# Redesigning a minibinder against proline iminopeptidase

The target is proline iminopeptidase from Pseudomonadota, possibly a single domain of it.

Target sequence: MADRDPLTFGIAQRHLDALRQVFARHATIDQVLIFGSRARGTARPGSDIDLAVVAPQMTDAEFSTLWNEIDALPILFKIDLLHWDRITNPALKDNALRDGRPLGSPAPLQTKTTEHS

Starting binder: PPFPLSPRAFLAFEKLYRRVRDVGYTTADPAEFRRRARAVIREKLQDPAYAELRELLLLVLDGGVELIQRYYREYEPEMAYYEEEEERILAQ

Predicted complex (target, then binder):
């Protein structure tokens, strides 16, 4: 099982789809970034999923709703979900800027022309 | 540890611990951190997935949100057991 397709970040498609559906329900989200080992392509099967939600208009209450929706998914990975616009730790923010990749980028190349090999 | 927890309840507690930690990553002021962390904990009191944690959450609300970290650390002698059970749960 060597699915290192950078468009899936080592995450099963059913889990990616579930995450993307939750994010699509929140119009205040400008972008979701995945960062850390999965974005770098160095993740192991049990690696955490590190996500940063770029949503400058999202309130704390809406972020809490979003977090609860993610927490309720039948995804048993450990997920860190951070509100990008409120991160105060500079090293964490720098890492996410350096490594961050869009989650759910449209990819006309990802399933038909870039067959994982 | 102060409460015996099933592996699934411990997984829920670990998620809560990580959520409160992440509030700290996004909150510089200590009083604001405590307010936001308490709001998270009150919310989980109403969540059926966290029902096994109810007594622990009430103790945390009464005694201060920093008790979450102290209680989490009290499972360290049993952490190998919980990590194995969590891997089994997460692989499903």
């Amino acid at each position: 099982m060597a699915d290192r397709d950078p468009l899936t970040f080592g995450i099963a498609q059913r889990h990616l789809d579930a995450l993307r559906q939750v994010f699509a329900r929140h119009a205040t989200i400008d972008q979701v970034l995945i960062f850390g080992s999965r974005a770098r392509g160095t993740a192991r099967p049990g690696s955490d999923i590190d996500l940063a939600v770029v949503a400058p208009q999202m309130t704390d209450a809406e972020f809490s709703t979003l977090w609860n929706e993610i927490d309720a998914l039948p995804i048993l990975f450990k997920i860190d979900l951070l509100h990008w616009d409120r991160i105060t730790n500079p090293a964490l923010k720098d890492n996410a800027l350096r490594d961050g990749r869009p989650l759910g980028s449209p990819a006309p190349l990802q399933t038909k022309t870039t067959e994982h090999s | 540890p102060p409460f015996p927890l099933s592996p699934r309840a411990f997984l829920a507690f670990e998620k809560l611990y990580r959520r409160v930690r992440d509030v700290g990553y996004t909150t510089a002021d200590p009083a604001e951190f405590r307010r936001r962390a308490r709001a998270v904990i009150r919310e989980k009191l109403q969540d059926p997935a966290y029902a096994e944690l109810r007594e622990l959450l009430l103790l945390v609300l009464d005694g201060g949100v920093e008790l979450i970290q102290r209680y989490y650390r009290e499972y360290e002698p049993e952490m190998a057991y919980y990590e194995e059970e969590e891997e089994r749960i997460l692989a499903q």

All structures and binding effects described here come from modeling and have not been tested experimentally.

## 1. R19->Q

As a result of R19->Q, predicted affinity fell sharply. In the parent sequence, this first-helix arginine hydrogen-bonded to the target's S64 and lay against its W67. Glutamine is polar but shorter, so it may have been unable to do both jobs, although the variant could not be placed reliably enough to tell.

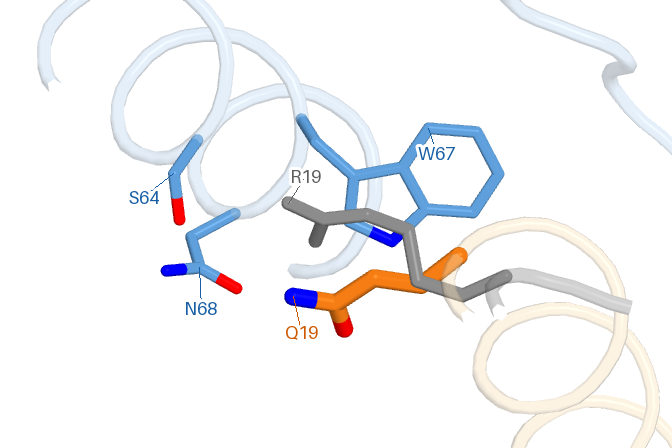
R19->Q near target S64, W67 and N68, with the old side chain gray, the new one orange and target residues blue. These views use one predicted model apiece and draw its polar contacts as dashes; only those that persist from model to model count as bonds in the text.

## 2. R19->D

With the R19->D variant, binding was expected to drop far below that of the parent sequence. The binding mode was again uncertain. Aspartate is shorter still and negatively charged, plausibly a poor match for the target's W67 ring.

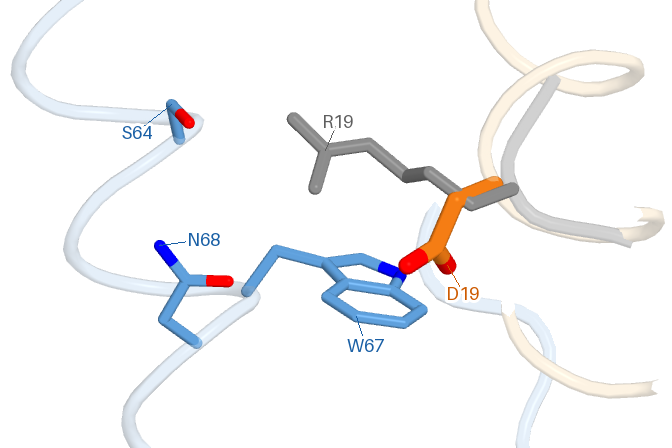
R19->D laid onto the parent's pose, with target S64, W67 and N68.

## 3. I89->S

When it came to I89->S, modeled binding got worse. The isoleucine, in the binder's fourth helix, had rested against the target's L76. No dependable pose emerged, but a small, polar serine would presumably give up that hydrophobic contact.

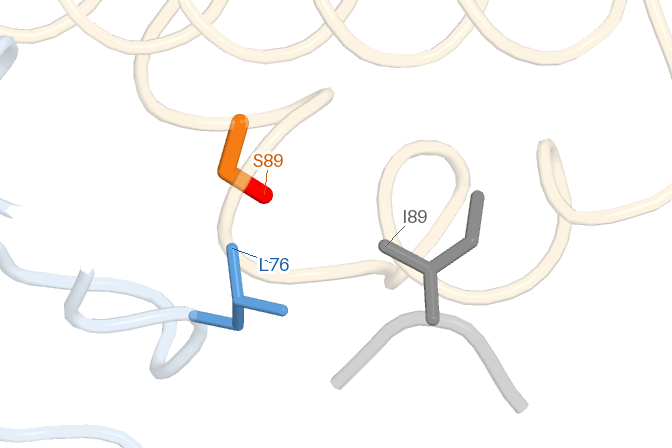
I89->S superimposed on the parent's pose, beside target L76.

## 4. K44->E

K44->E gave a much worse predicted binder. From the second helix, the lysine had hydrogen-bonded to the target's N68 and formed a salt bridge with its D71. Glutamate could repel D71, though the modeled complex was too uncertain to confirm this.

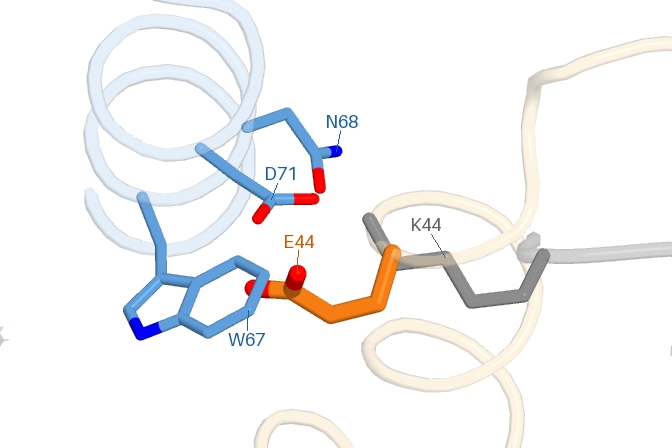
K44->E overlaid on the parent's pose, with target W67, N68 and D71.

## 5. D22->S

For the D22->S variant, predicted binding improved. The first-helix aspartate had touched the target's L82 but sat close to its D80, another negative charge. Serine instead tucked against target W67 and hydrogen-bonded to the backbone of L81. Elsewhere, binder R19 gained a hydrogen bond to target N68, while binder K15 lost its salt bridge to D71.

Trading charge repulsion for a backbone hydrogen bond likely explains the gain. This variant became the parent sequence.

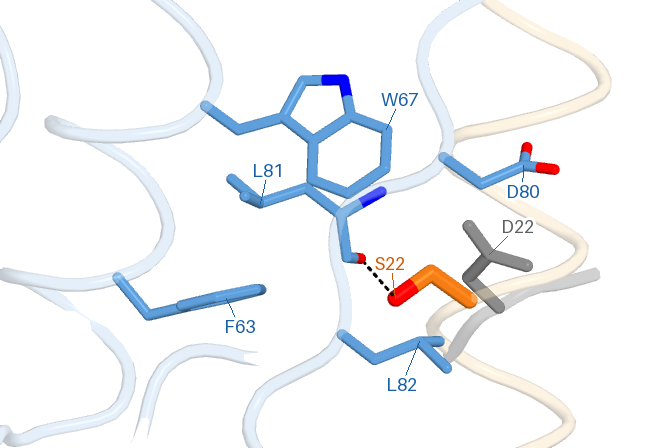
D22->S among target F63, W67, D80, L81 and L82.

## 6. K44->M

As a result of K44->M, computed affinity decreased steeply. Methionine kept neither of lysine's links to target N68 and D71 and found no lasting contact of its own. Binder K15 also lost a hydrogen bond to the D71 backbone. Together with the glutamate result, this suggests that the position needs a hydrogen-bond donor as well as length.

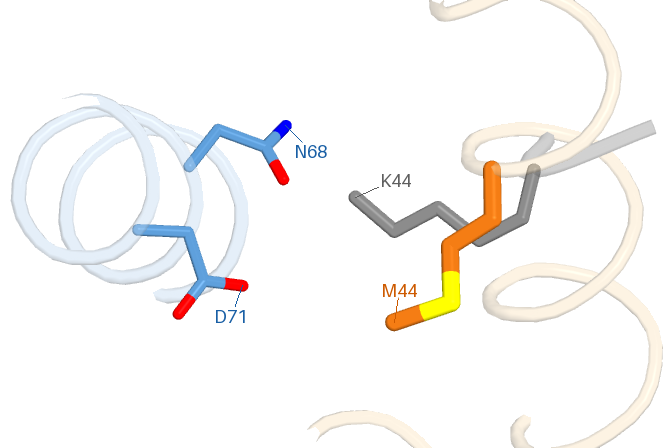
K44->M beside target N68 and D71.

## 7. S22->Y

Once S22->Y was introduced, binding was expected to decrease relative to the parent sequence. Tyrosine spread across target F63, W67, L82 and H83, but serine's hydrogen bond to the L81 backbone disappeared, as did the salt bridge from binder K44 to target D71. Touching more surface apparently did not make up for losing a small, well-placed hydroxyl.

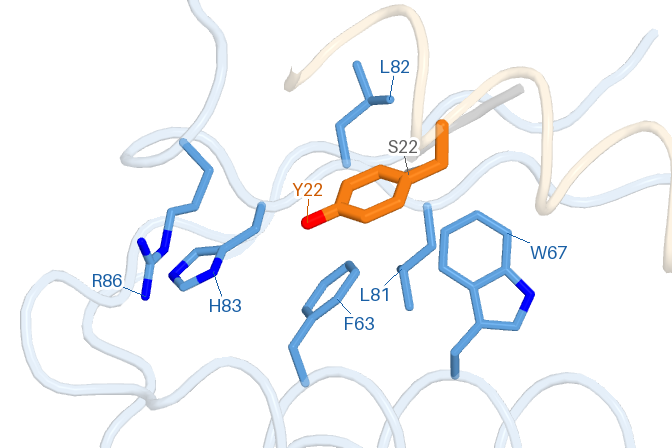
S22->Y with target F63, W67, L81, L82, H83 and R86.

## 8. E87->K

As for E87->K, predicted binding stayed about where it was. This fourth-helix glutamate had only grazed target P45 and G46, and lysine made no consistent contact, so there was probably little to lose. The bridge from binder K44 to target D71 vanished here too, without evident cost. The replacement was not kept.

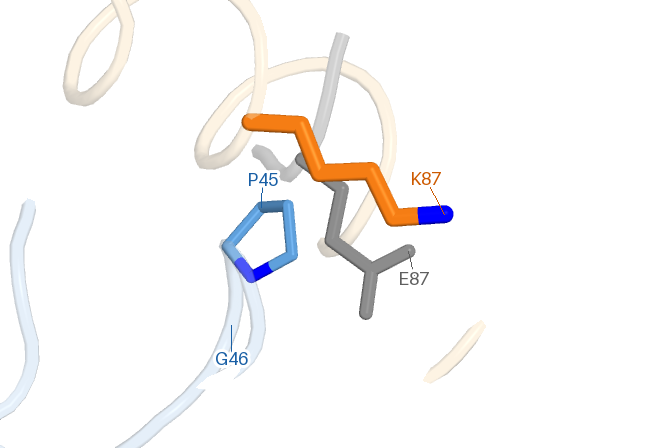
E87->K near target P45 and G46.

## 9. S22->R

S22->R made for a far worse binder in the predictions, and one with no trustworthy pose. Arginine might seem a natural partner for the target's nearby D80. As with tyrosine, however, a large side chain may have been a poor substitute for serine's close fit against target W67 and the L81 backbone.

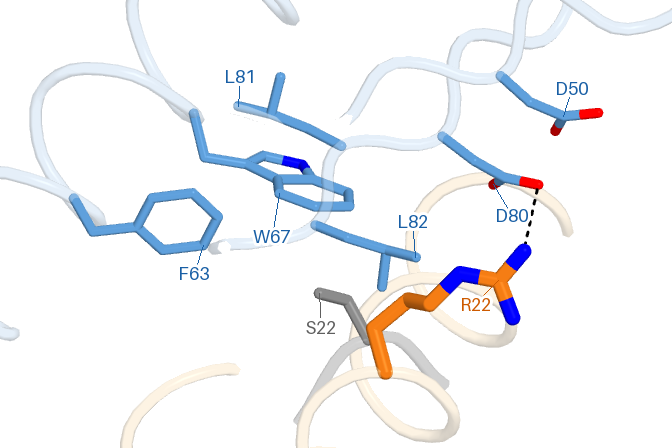
S22->R amid target D50, F63, W67, D80, L81 and L82.

## 10. Y25->L

For the Y25->L variant, binding probably improved, according to the model. Both residues, in the binder's first helix, nestled against target L82 and L92 and made the same backbone hydrogen bonds to T88. Binder K44 lost its salt bridge to target D71. These contacts do not explain the gain, though leucine may simply fit better between two other leucines. The replacement joined S22 in the parent sequence.

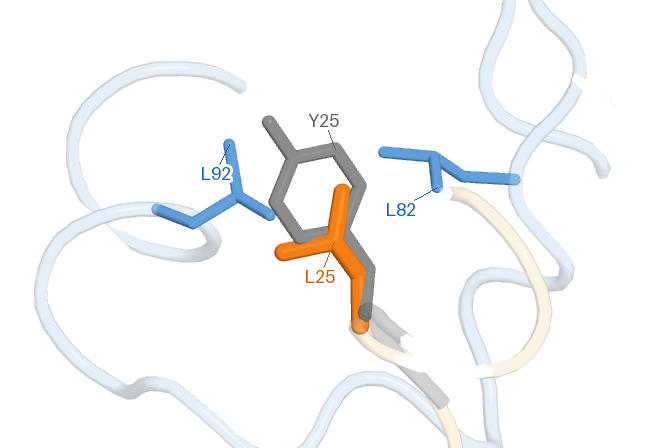
Y25->L against target L82 and L92.

## 11. E86->R

As a result of E86->R, predicted affinity increased. In the parent sequence, this fourth-helix glutamate only brushed target L76 and K78. Arginine lay along both and hydrogen-bonded to the L76 backbone. Its neighbors engaged too: binder E87 formed a salt bridge with target R44, and binder L90 met target P45. Binder E14 gave up its salt bridge to target K78.

Arginine's reach seems to have seated this helix more firmly, despite the positive lysine nearby. The replacement was carried forward.

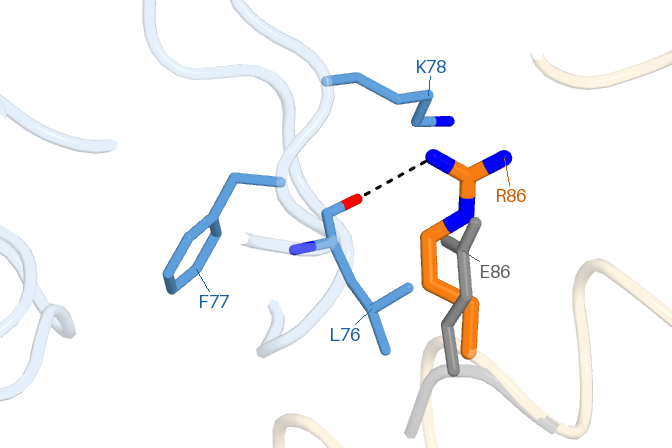
E86->R alongside target L76, F77 and K78.

## 12. R19->M

With R19->M in place, binding was expected to fall well short of the parent sequence. Methionine still touched target W67, and D71 as well, but lost arginine's hydrogen bonds to S64 and N68. Binder E87 and L90 also let go of target R44 and P45, although binder E14 regained its bridge to K78. Hydrophobic contact alone appears insufficient at position 19.

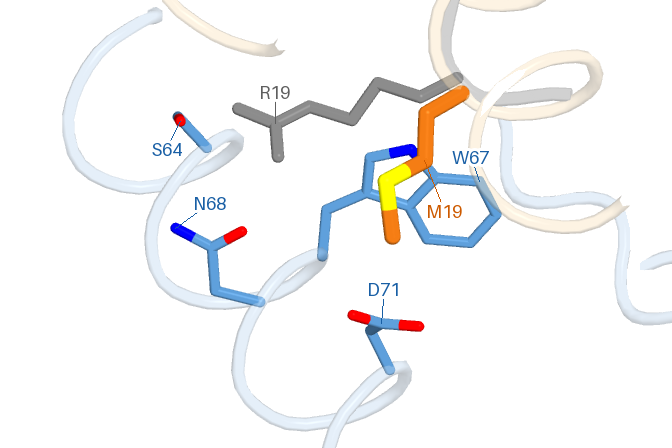
R19->M with target S64, W67, N68 and D71.

## 13. R86->W

When it came to R86->W in the binder, modeled binding got much worse. Tryptophan still leaned on target L76 but lacked the backbone hydrogen bond and the contact with K78. Binder E87 lost target R44, and binder I89 lost L76. The rigid ring may have disturbed the seating of the fourth helix.

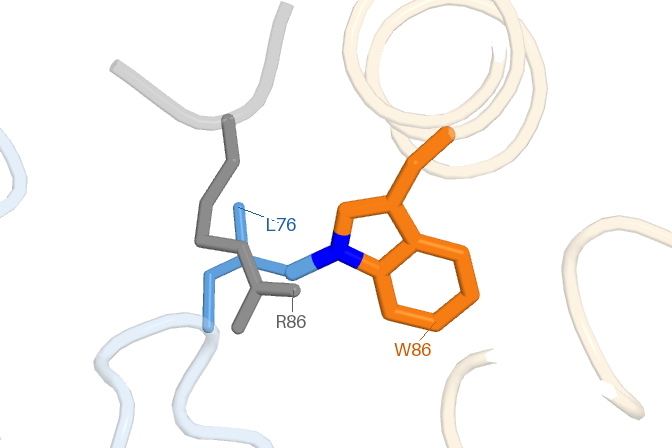
Binder R86->W beside target L76, with the old binder laid onto the new pose.

## 14. K15->E

K15->E produced a considerably worse predicted binder. The first-helix lysine had rested on target D71 and hydrogen-bonded to its backbone. Glutamate found a hydrogen bond to target W67 but put a negative charge beside D71. The pose shifted, binder R18 lost its salt bridges to target D48 and D80, and binder R86 left target K78. Local repulsion plausibly unsettled the wider interface.

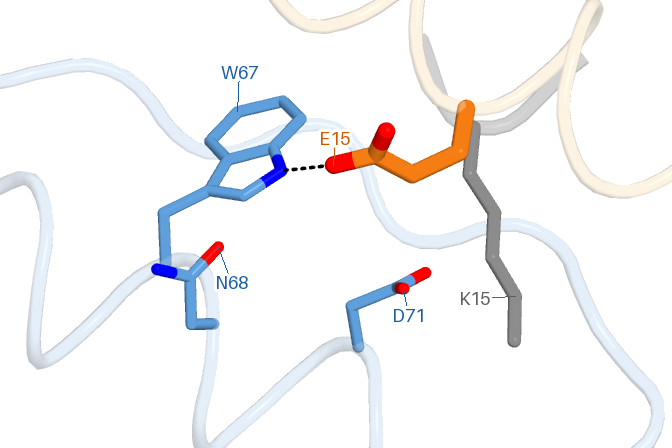
K15->E near target W67, N68 and D71.

## 15. R19->Y

For the R19->Y variant, binding was predicted to remain about the same. Tyrosine lost the hydrogen bond to target N68 but kept the one to S64, and still lay against S64 and W67. Binder R18 also came to touch W67, while binder E87 sat less closely against target R44.

Given the glutamine, aspartate and methionine results, position 19 seems to need a long side chain with a polar tip, with positive charge optional. The parent sequence retained arginine.

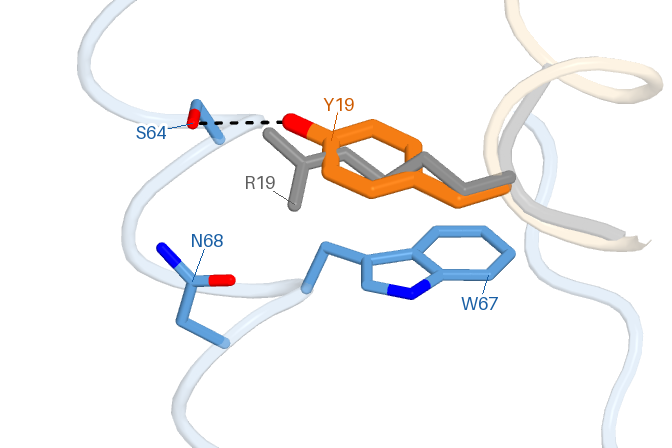
R19->Y with target S64, W67 and N68.

## 16. A28->S

After A28->S, computed affinity held roughly steady. Alanine and serine both touched target T88 from a binder loop, and the added hydroxyl found no new partner on the target. Alanine stayed.

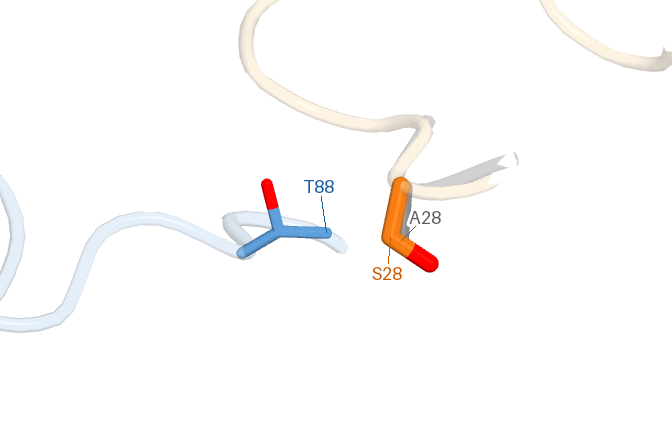
A28->S next to target T88.

## 17. A91->S

With the A91->S variant, binding was expected to stay about level with the parent sequence. Near the end of the fourth helix, alanine had rested on target P45, which serine only skimmed. Binder E87 also eased away from target R44. These contacts appear peripheral, and the replacement was not adopted.

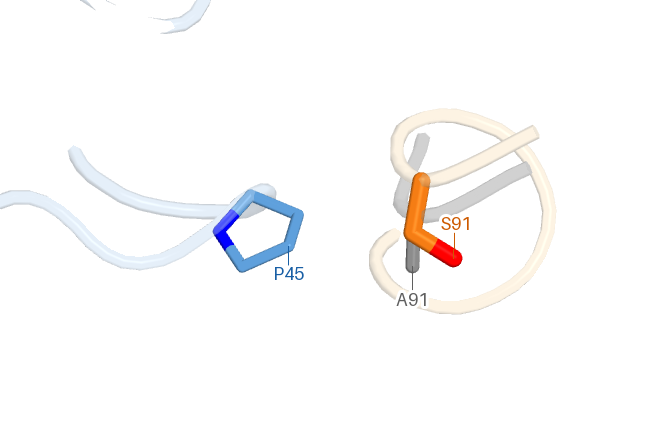
A91->S beside target P45.

## 18. R18->K

As for R18->K, predicted binding got worse. In the first helix, lysine preserved arginine's salt bridges to target D48 and D80 and its contact with K78, so no lost partner explains the decline. Arginine's broad, forked tip may span two carboxylates better than a single amino group can.

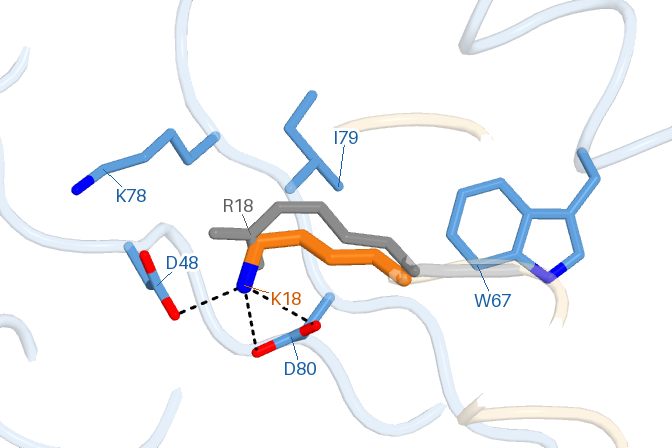
R18->K among target D48, W67, K78, I79 and D80.

## 19. E87->L

E87->L brought essentially no change in predicted binding. Leucine gave up the salt bridge to target R44 and made only glancing contact with P45 and G46, while binder L90 lost touch with P45. That suggests this edge of the interface contributes little. Glutamate remained.

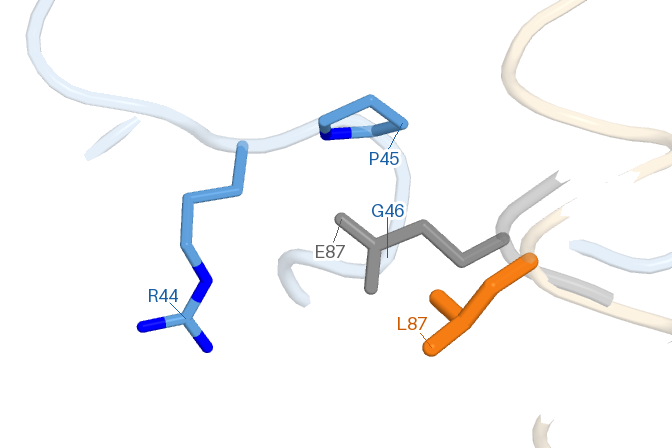
E87->L near target R44, P45 and G46.

## What the target wants

The best design combined D22->S, Y25->L and E86->R. It was predicted to bind far better than the starting binder, with a confidently modeled interface.

Final binder: PPFPLSPRAFLAFEKLYRRVRSVGLTTADPAEFRRRARAVIREKLQDPAYAELRELLLLVLDGGVELIQRYYREYEPEMAYYEEERERILAQ

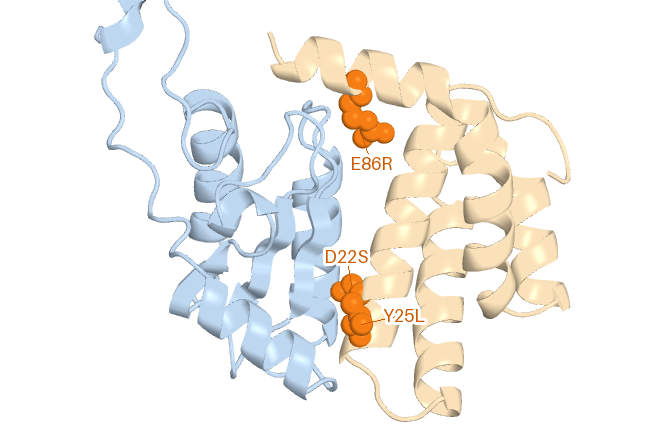
The final complex, with the target pale blue, the binder pale orange and side chains that differ from the start as orange spheres.

Along the binder's first helix, the predictions favor lysine at 15 beside target D71, and arginine at 18 between target D48 and D80. They favor arginine or tyrosine at 19, covering target W67 while reaching S64. Position 22 did best with a small serine bonded to the target's L81 backbone, and position 25 with leucine against target L82 and L92.

In the second helix, they favor lysine at 44, whose hydrogen bond to target N68 persisted even when its salt bridge did not. In the fourth, they favor arginine at 86 and a hydrophobic residue at 89, both against target L76. Binder positions 28, 87 and 91 tolerated the replacements tried.

The predictions argue against negative charges near target D71 and D80, bulk at binder position 22, tryptophan at 86, short side chains at 19, and purely hydrophobic ones at 19 or 44.